Antibody recognition of a GYD domain-containing protein

The target is a GYD domain-containing protein from Betaproteobacteria: MPIFIMETRVSVESLRQPRSFEALERGVAGYLEKACPDVKWLGSYATIGPYDYLDIFEANDIEAAMRVSVLVRAYGHGEATIHPAVDWGRFKHLVRNLPELPPV

The starting antibody Fv has heavy (HC) and light (LC) chains, each numbered sequentially: VH: EVQLVESGGDLVKPGGSLKLSCAASGFTFSKYDLSWVRQTPDKRLEWVATIWRVFGWKYYPDSVKGRFTISRDNAKNTLYLQMSSLKSEDSAMYYCARDLDDLDDDTEYWGQGTLVTVSA VL: DIVMTQSPSSLTVTAGEKVTMSCTSSQSLVNQRNHENYLTWYQQKPGQPPKVLIYWASDRDSGVPDRFTGSGSGTDFTLTISSVQAEDLAVYYCQNALIVPGTFGGGTKLELK

Computed backbone of the complex, before any changes:
Amino acid sequence: MPIFIMETRVSVESLRQPRSFEALERGVAGYLEKACPDVKWLGSYATIGPYDYLDIFEANDIEAAMRVSVLVRAYGHGEATIHPAVDWGRFKHLVRNLPELPPV
Amino acid sequence: EVQLVESGGDLVKPGGSLKLSCAASGFTFSKYDLSWVRQTPDKRLEWVATIWRVFGWKYYPDSVKGRFTISRDNAKNTLYLQMSSLKSEDSAMYYCARDLDDLDDDTEYWGQGTLVTVSA
Amino acid sequence: DIVMTQSPSSLTVTAGEKVTMSCTSSQSLVNQRNHENYLTWYQQKPGQPPKVLIYWASDRDSGVPDRFTGSGSGTDFTLTISSVQAEDLAVYYCQNALIVPGTFGGGTKLELK
């Protein structure tokens, strides 16, 4: 299955208290289980950067990944950006099969 | 203060129909997922319907699927449970429950219930 | 549906004693994304609706005394009351909070001698 990396930023309105992160997670988790049963979660992290969460998951296609994004944005009251990705091994194979540059 | 007040419980015959209501106050109704939970006379608890705040998705256990319909009216702050083809095993105290909120720590609240008795 | 099994069905104890009750699920309650155990414990006192006691298997809800401890993971969970008080007389239920339908255990009734 294709790999997707999702970056989520929770809205300022939703972050009124530190415990708001926990309440948002409790709320959205059930919706993801129900609406996105075919998603395989590879990793989930809270981050110290321009976004609050980074999630790595496999999904069948871009529409499946979009459903994840829509639900997170609707229930998390925030922004979500999704990047399609490949693992290093697959990327290495792709690079090795590219045409060689001509000699200078 | 959060309040959930159920009504519409009654004595009905097998095969009959009944509509339960849950009047809500003290919170922003449209921001919550809502559920009906029943407690049978032997004190067993069964989750019988949920309606999500997003998209209005509804789901039911097999025991009531096709017979019960959950609905909400956000303008009236009211949750409903339409019950049809009632059986004796549907006799229970029916509770309205408010699920998680994304802005508060106090996430689950139950009403006092309304009694449904299905008897010939 | 996830089957939730509680034991024992009832307990009779003396005030101040430690009480332990168990809950098992027919499949893992671990969420694959956040790794939390989605097991909720409820307390139902006579004549009252159920009230959340513990969520995520071990996190006490607001206002719950620290004598209540939830533990366990995967499929095996335990509720412990370190020193039972008179106000703890209730039926205790566990619930699958991972997937719909959110099924309940049969309950454990706590009584004082």

All structures and effects described here come from computation, not experiment.

The first variant changes HC arginine 53, which rests against target Tyr75, to lysine, and LC valine 100, against target Lys34, to leucine. The pair is predicted to be severely damaging. No reliable binding mode emerges, so neither substitution can be singled out.

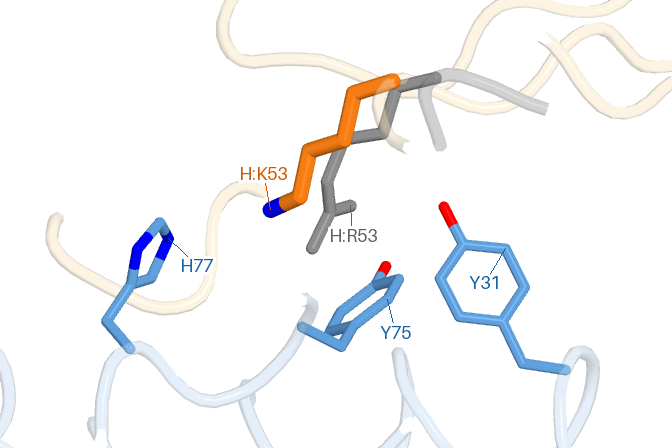
HC arginine 53 to lysine near target Tyr31, Tyr75 and His77, with the old side chain gray, the new orange and target residues blue. Each close-up shows one of several predicted models, with close polar atoms joined by dashes; the discussion ignores those that don't recur across predictions.

LC asparagine 34 to tyrosine is combined with LC tyrosine 38 to lysine. The asparagine hydrogen-bonds to target Glu25, and Tyr38 contacts target Ala29. This variant is computed to be highly unfavorable and cannot be placed with confidence. A ring may fit poorly in the small polar site.

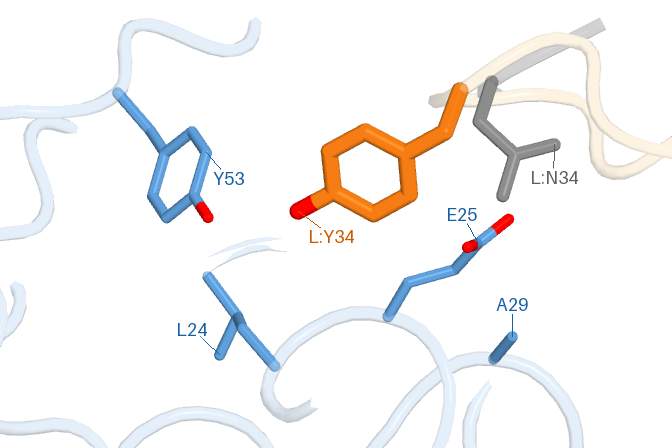
LC asparagine 34 to tyrosine near target Glu25 and Ala29.

Another variant takes LC asparagine 34 to phenylalanine and LC leucine 98, which grazes target Glu33, to glutamate. It is predicted to be very damaging, again leaving the complex uncertain. Phenylalanine cannot replace the hydrogen bond, and glutamate might repel Glu33.

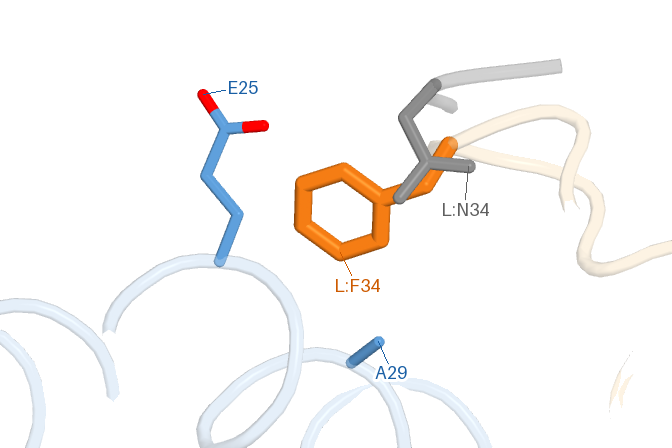
LC asparagine 34 to phenylalanine near target Glu25 and Ala29.

LC tyrosine 38 to lysine returns with LC aspartate 59 to asparagine, which removes a negative charge near target Glu22. The result is computed to be strongly unfavorable, with no dependable model of the complex. Lys38 becomes suspect, although it is never tested alone.

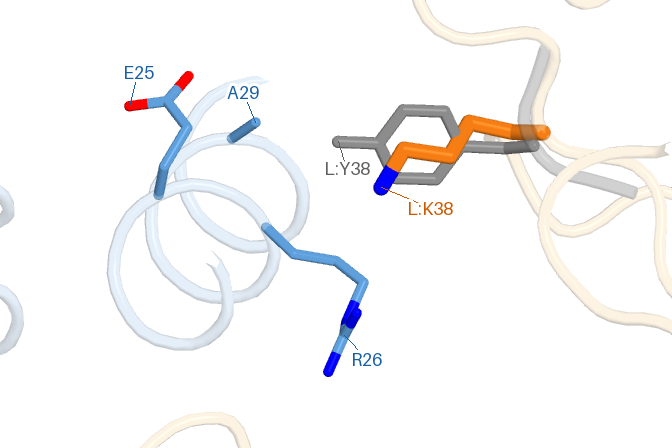
LC tyrosine 38 to lysine near target Glu25, Arg26 and Ala29.

LC tyrosine 38 to phenylalanine accompanies LC isoleucine 99 to leucine, at the contacts with target Ala29 and Glu33, respectively. Both together are predicted to be tolerated, but without gain the parent stands. Phe38 still meets Ala29, while Leu99 only brushes Glu33. The tyrosine hydroxyl seems dispensable in this binding mode.

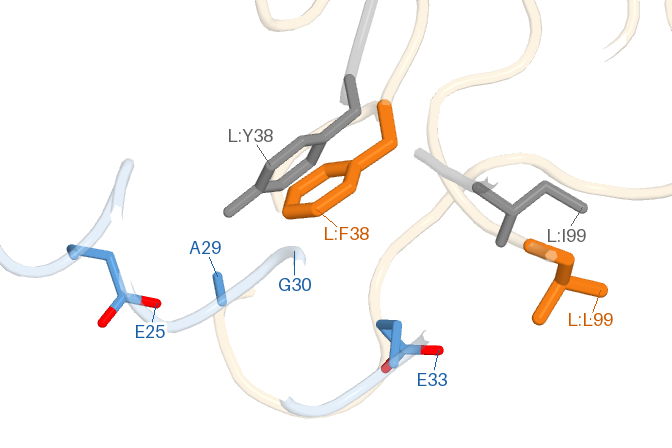
LC tyrosine 38 to phenylalanine and isoleucine 99 to leucine near target Ala29 and Glu33.

In the HC, valine 54 to phenylalanine is paired with leucine 103 to serine. The valine lies against target Ala74 and Tyr75, and the leucine against target Ser14. The combination is computed to be unfavorable. Phe54 keeps its packing but loses a backbone hydrogen bond to Tyr75, and Ser103 scarcely reaches the target. Either loss could matter.

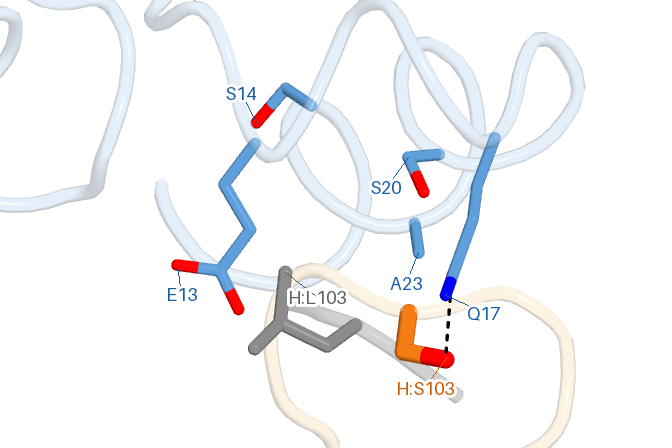
HC leucine 103 to serine near target Ser14, Ser20 and Ala23.

LC leucine 98 to arginine and LC valine 100 to tyrosine alter the residues facing target Glu33 and Lys34. This variant is predicted to be highly advantageous and becomes the parent. Arg98 forms a salt bridge with Glu33, and Tyr100 lies against Lys34. The antibody also shifts, bringing HC Arg53 into a hydrogen bond with target Tyr31 and HC Leu103 onto target His77. Charge pairing and broader packing plausibly contribute, but their shares are unknown.

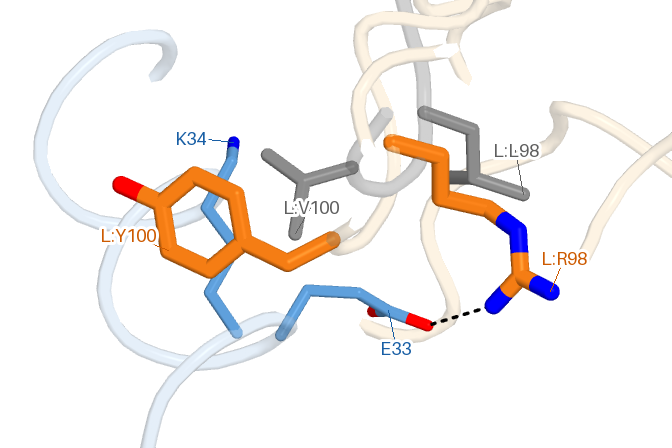
LC leucine 98 to arginine and valine 100 to tyrosine near target Glu33 and Lys34.

On this parent, LC asparagine 34 to aspartate joins LC glutamate 36 to leucine. Asn34 bonds to target Glu25, while Glu36 pairs with target Arg26 despite nearby target acids. The effect is computed to be unfavorable. Asp34 puts like charge beside Glu25, and Leu36 touches Arg26 without a salt bridge, so electrostatics probably suffer at both sites.

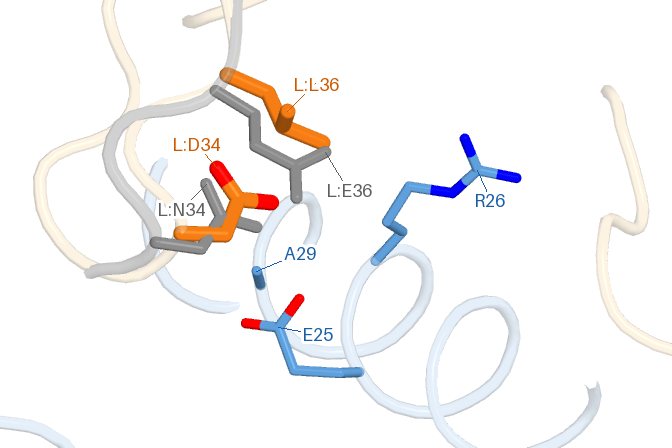
LC asparagine 34 to aspartate and glutamate 36 to leucine near target Glu25, Arg26 and Ala29.

HC leucine 103 to glutamate and LC tyrosine 100 to alanine replace the side chains on target His77 and Lys34. Together they are predicted to be severely damaging. The antibody moves, Glu103 makes a backbone hydrogen bond to target Gln17, and Ala100 has no lasting contact. Lost packing is a likely cause.

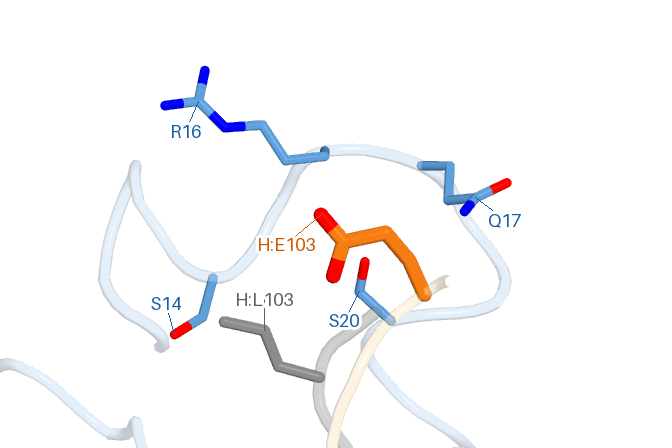
HC leucine 103 to glutamate near target Ser14 and Gln17, with the old binder laid onto the new pose.

HC arginine 53, bonded to target Tyr31 and resting on Tyr75, goes to tyrosine, while LC aspartate 59, now paired with target Arg26, goes to asparagine. The variant is computed to be unfavorable. Tyr53 retains only the packing, and Asn59 reduces the salt bridge to a hydrogen bond, suggesting that the original polar contacts are useful.

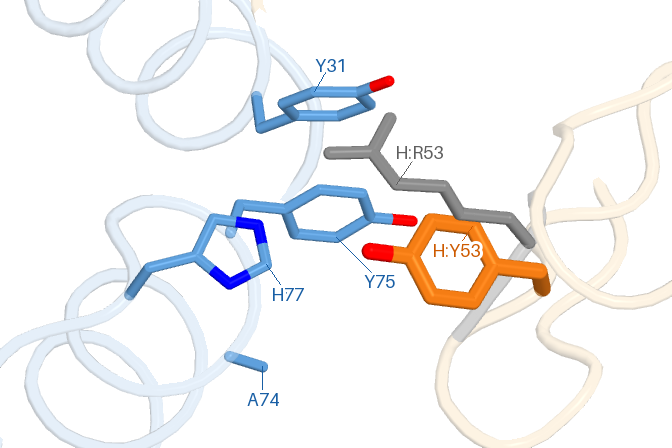
HC arginine 53 to tyrosine near target Tyr31 and Tyr75.

LC asparagine 31 to methionine comes with LC tryptophan 56 to aspartate. The asparagine hydrogen-bonds to target Glu33 and the Ala29 backbone, and the tryptophan covers target Arg26. Their replacement is predicted to be damaging. Met31 packs without those bonds, and Asp56 gains a salt bridge to Arg26 that apparently cannot offset the losses.

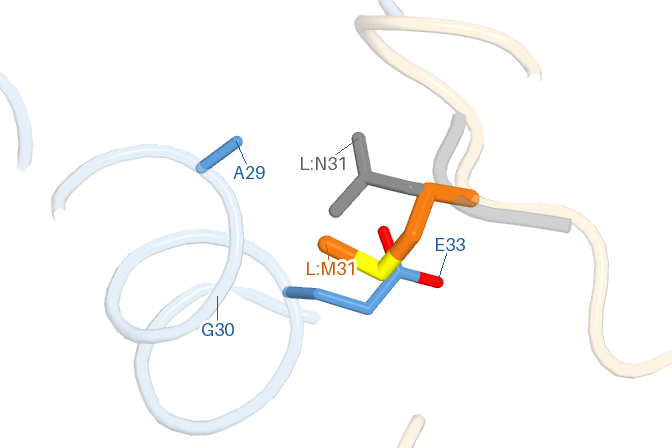
LC asparagine 31 to methionine near target Ala29, Gly30 and Glu33.

HC phenylalanine 55, on target Val70 and Ala74, changes to methionine, alongside LC aspartate 59 to tyrosine at target Arg26. This pair is computed to be unfavorable. Met55 merely skims Val70, and Tyr59 trades the salt bridge for hydrogen bonds to target Glu22 and Arg26. Looser packing or the lost charge may be responsible.

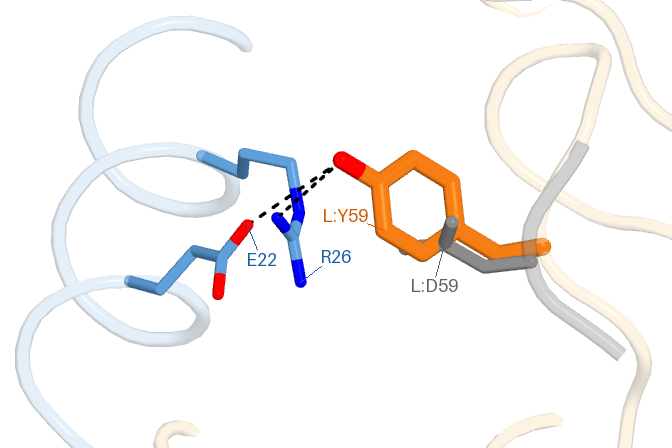
LC aspartate 59 to tyrosine near target Glu22 and Arg26.

HC phenylalanine 55 to leucine is joined by HC tryptophan 57 to glutamine, replacing rings that contact target Val70, Ala74 and Leu71. The variant is predicted to be advantageous and is the new parent. Leu55 packs against target Ala74 and Tyr75, and both its backbone and Gln57 hydrogen-bond to Tyr75. HC Asp102 also gains a bond to target His77. Smaller side chains may let the loop settle around Tyr75.

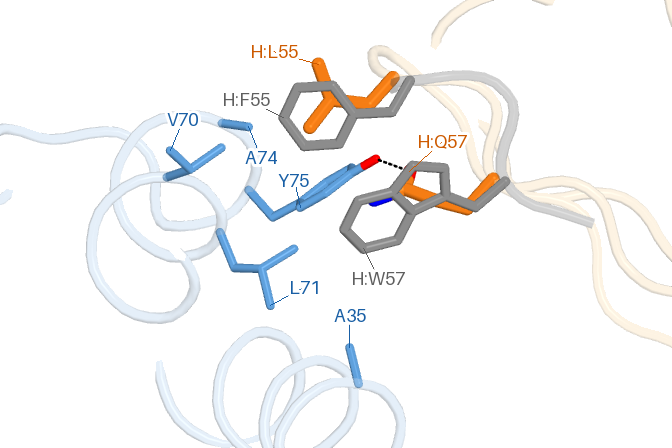
HC phenylalanine 55 to leucine and tryptophan 57 to glutamine near target Leu71, Ala74 and Tyr75.

LC glutamate 36 to lysine reverses the charge facing target Arg26, while LC alanine 97 to tyrosine alters a residue whose backbone bonds to target Lys34. The outcome is computed to be unfavorable. Tyr97 keeps that bond, and Lys36 pairs with target Glu22 instead of Arg26. That exchange may be costly, as may the packing lost between LC Arg98 and target Glu33.

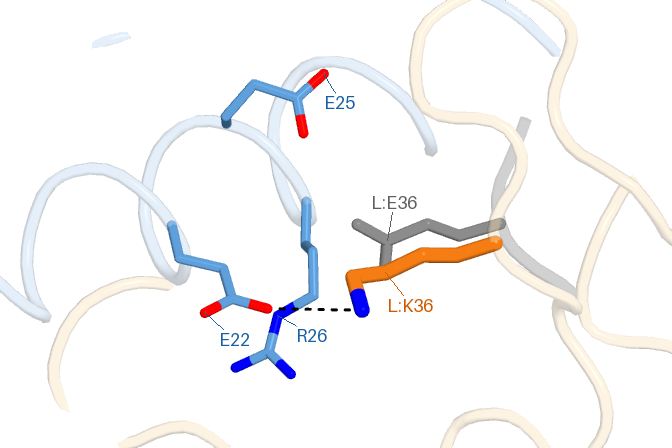
LC glutamate 36 to lysine near target Glu22, Glu25 and Arg26.

HC leucine 55, beside target Tyr75, reverts to phenylalanine, and LC tyrosine 38 goes to glycine. That tyrosine now covers target Gly30 and bonds to the target's Arg26 backbone. These substitutions are predicted to be damaging. Phe55 returns to target Val70 and Ala74, giving up Tyr75, and Gly38 makes no steady contact. Both probably loosen the fit.

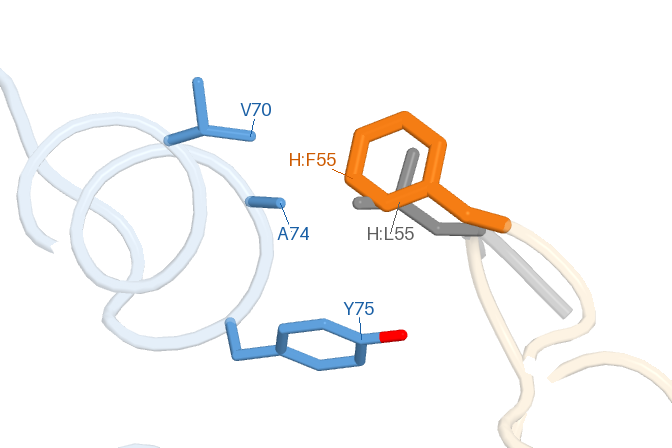
HC leucine 55 to phenylalanine near target Val70, Ala74 and Tyr75.

LC glutamine 32, hydrogen-bonded to target Glu33, changes to arginine, and LC arginine 33, paired with target Glu25 and Asp55, to lysine. The pair is computed to be favorable and is kept. Arg32 forms a salt bridge with Glu33 and bonds to the target backbone at Cys36, Pro37 and Val39. Lys33 preserves the pairing with both acids and packs against target Leu32 and Trp41. The arginine's added bonds offer a plausible explanation, though its effect is not isolated.

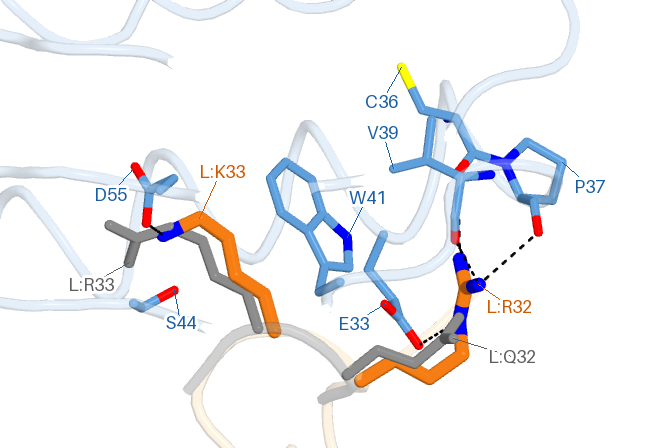
LC glutamine 32 to arginine and arginine 33 to lysine near target Glu33, Pro37, Trp41 and Asp55.

This is the best design, predicted to be far more favorable than the start, with a confidently modelled interface. It carries HC Leu55 and Gln57 and LC Arg32, Lys33, Arg98 and Tyr100: VH: EVQLVESGGDLVKPGGSLKLSCAASGFTFSKYDLSWVRQTPDKRLEWVATIWRVLGQKYYPDSVKGRFTISRDNAKNTLYLQMSSLKSEDSAMYYCARDLDDLDDDTEYWGQGTLVTVSA VL: DIVMTQSPSSLTVTAGEKVTMSCTSSQSLVNRKNHENYLTWYQQKPGQPPKVLIYWASDRDSGVPDRFTGSGSGTDFTLTISSVQAEDLAVYYCQNARIYPGTFGGGTKLELK

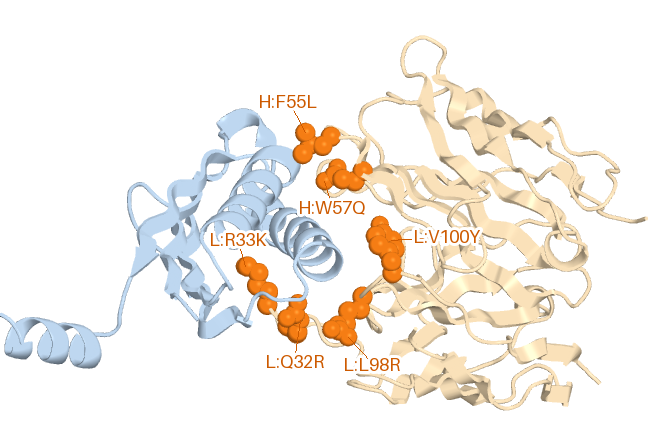
The final complex, with the target pale blue, the binder pale orange and side chains that differ from the start as orange spheres.

The predictions favor a binder that matches the alternating charges of the target helix spanning Glu25 to Lys34. Target Glu33 suits arginines at LC 32 and 98, and target Glu25 and Asp55 suit a cation at LC 33. Target Arg26 suits acids at LC 36 and 59, with tryptophan at LC 56. Asparagines at LC 31 and 34 supply hydrogen bonds, while aromatic rings at LC 38 and 100 cover target Gly30 and Lys34.

Around target Tyr31, Tyr75 and His77, the models prefer HC Arg53, compact Leu55, polar Gln57 and hydrophobic Leu103. They disfavor variants with a ring or acid at LC 34, lysine or glycine at LC 38, a polar residue at HC 103, or the loss of either acid paired with target Arg26. Because every substitution comes with a partner, these preferences for individual positions remain inferences.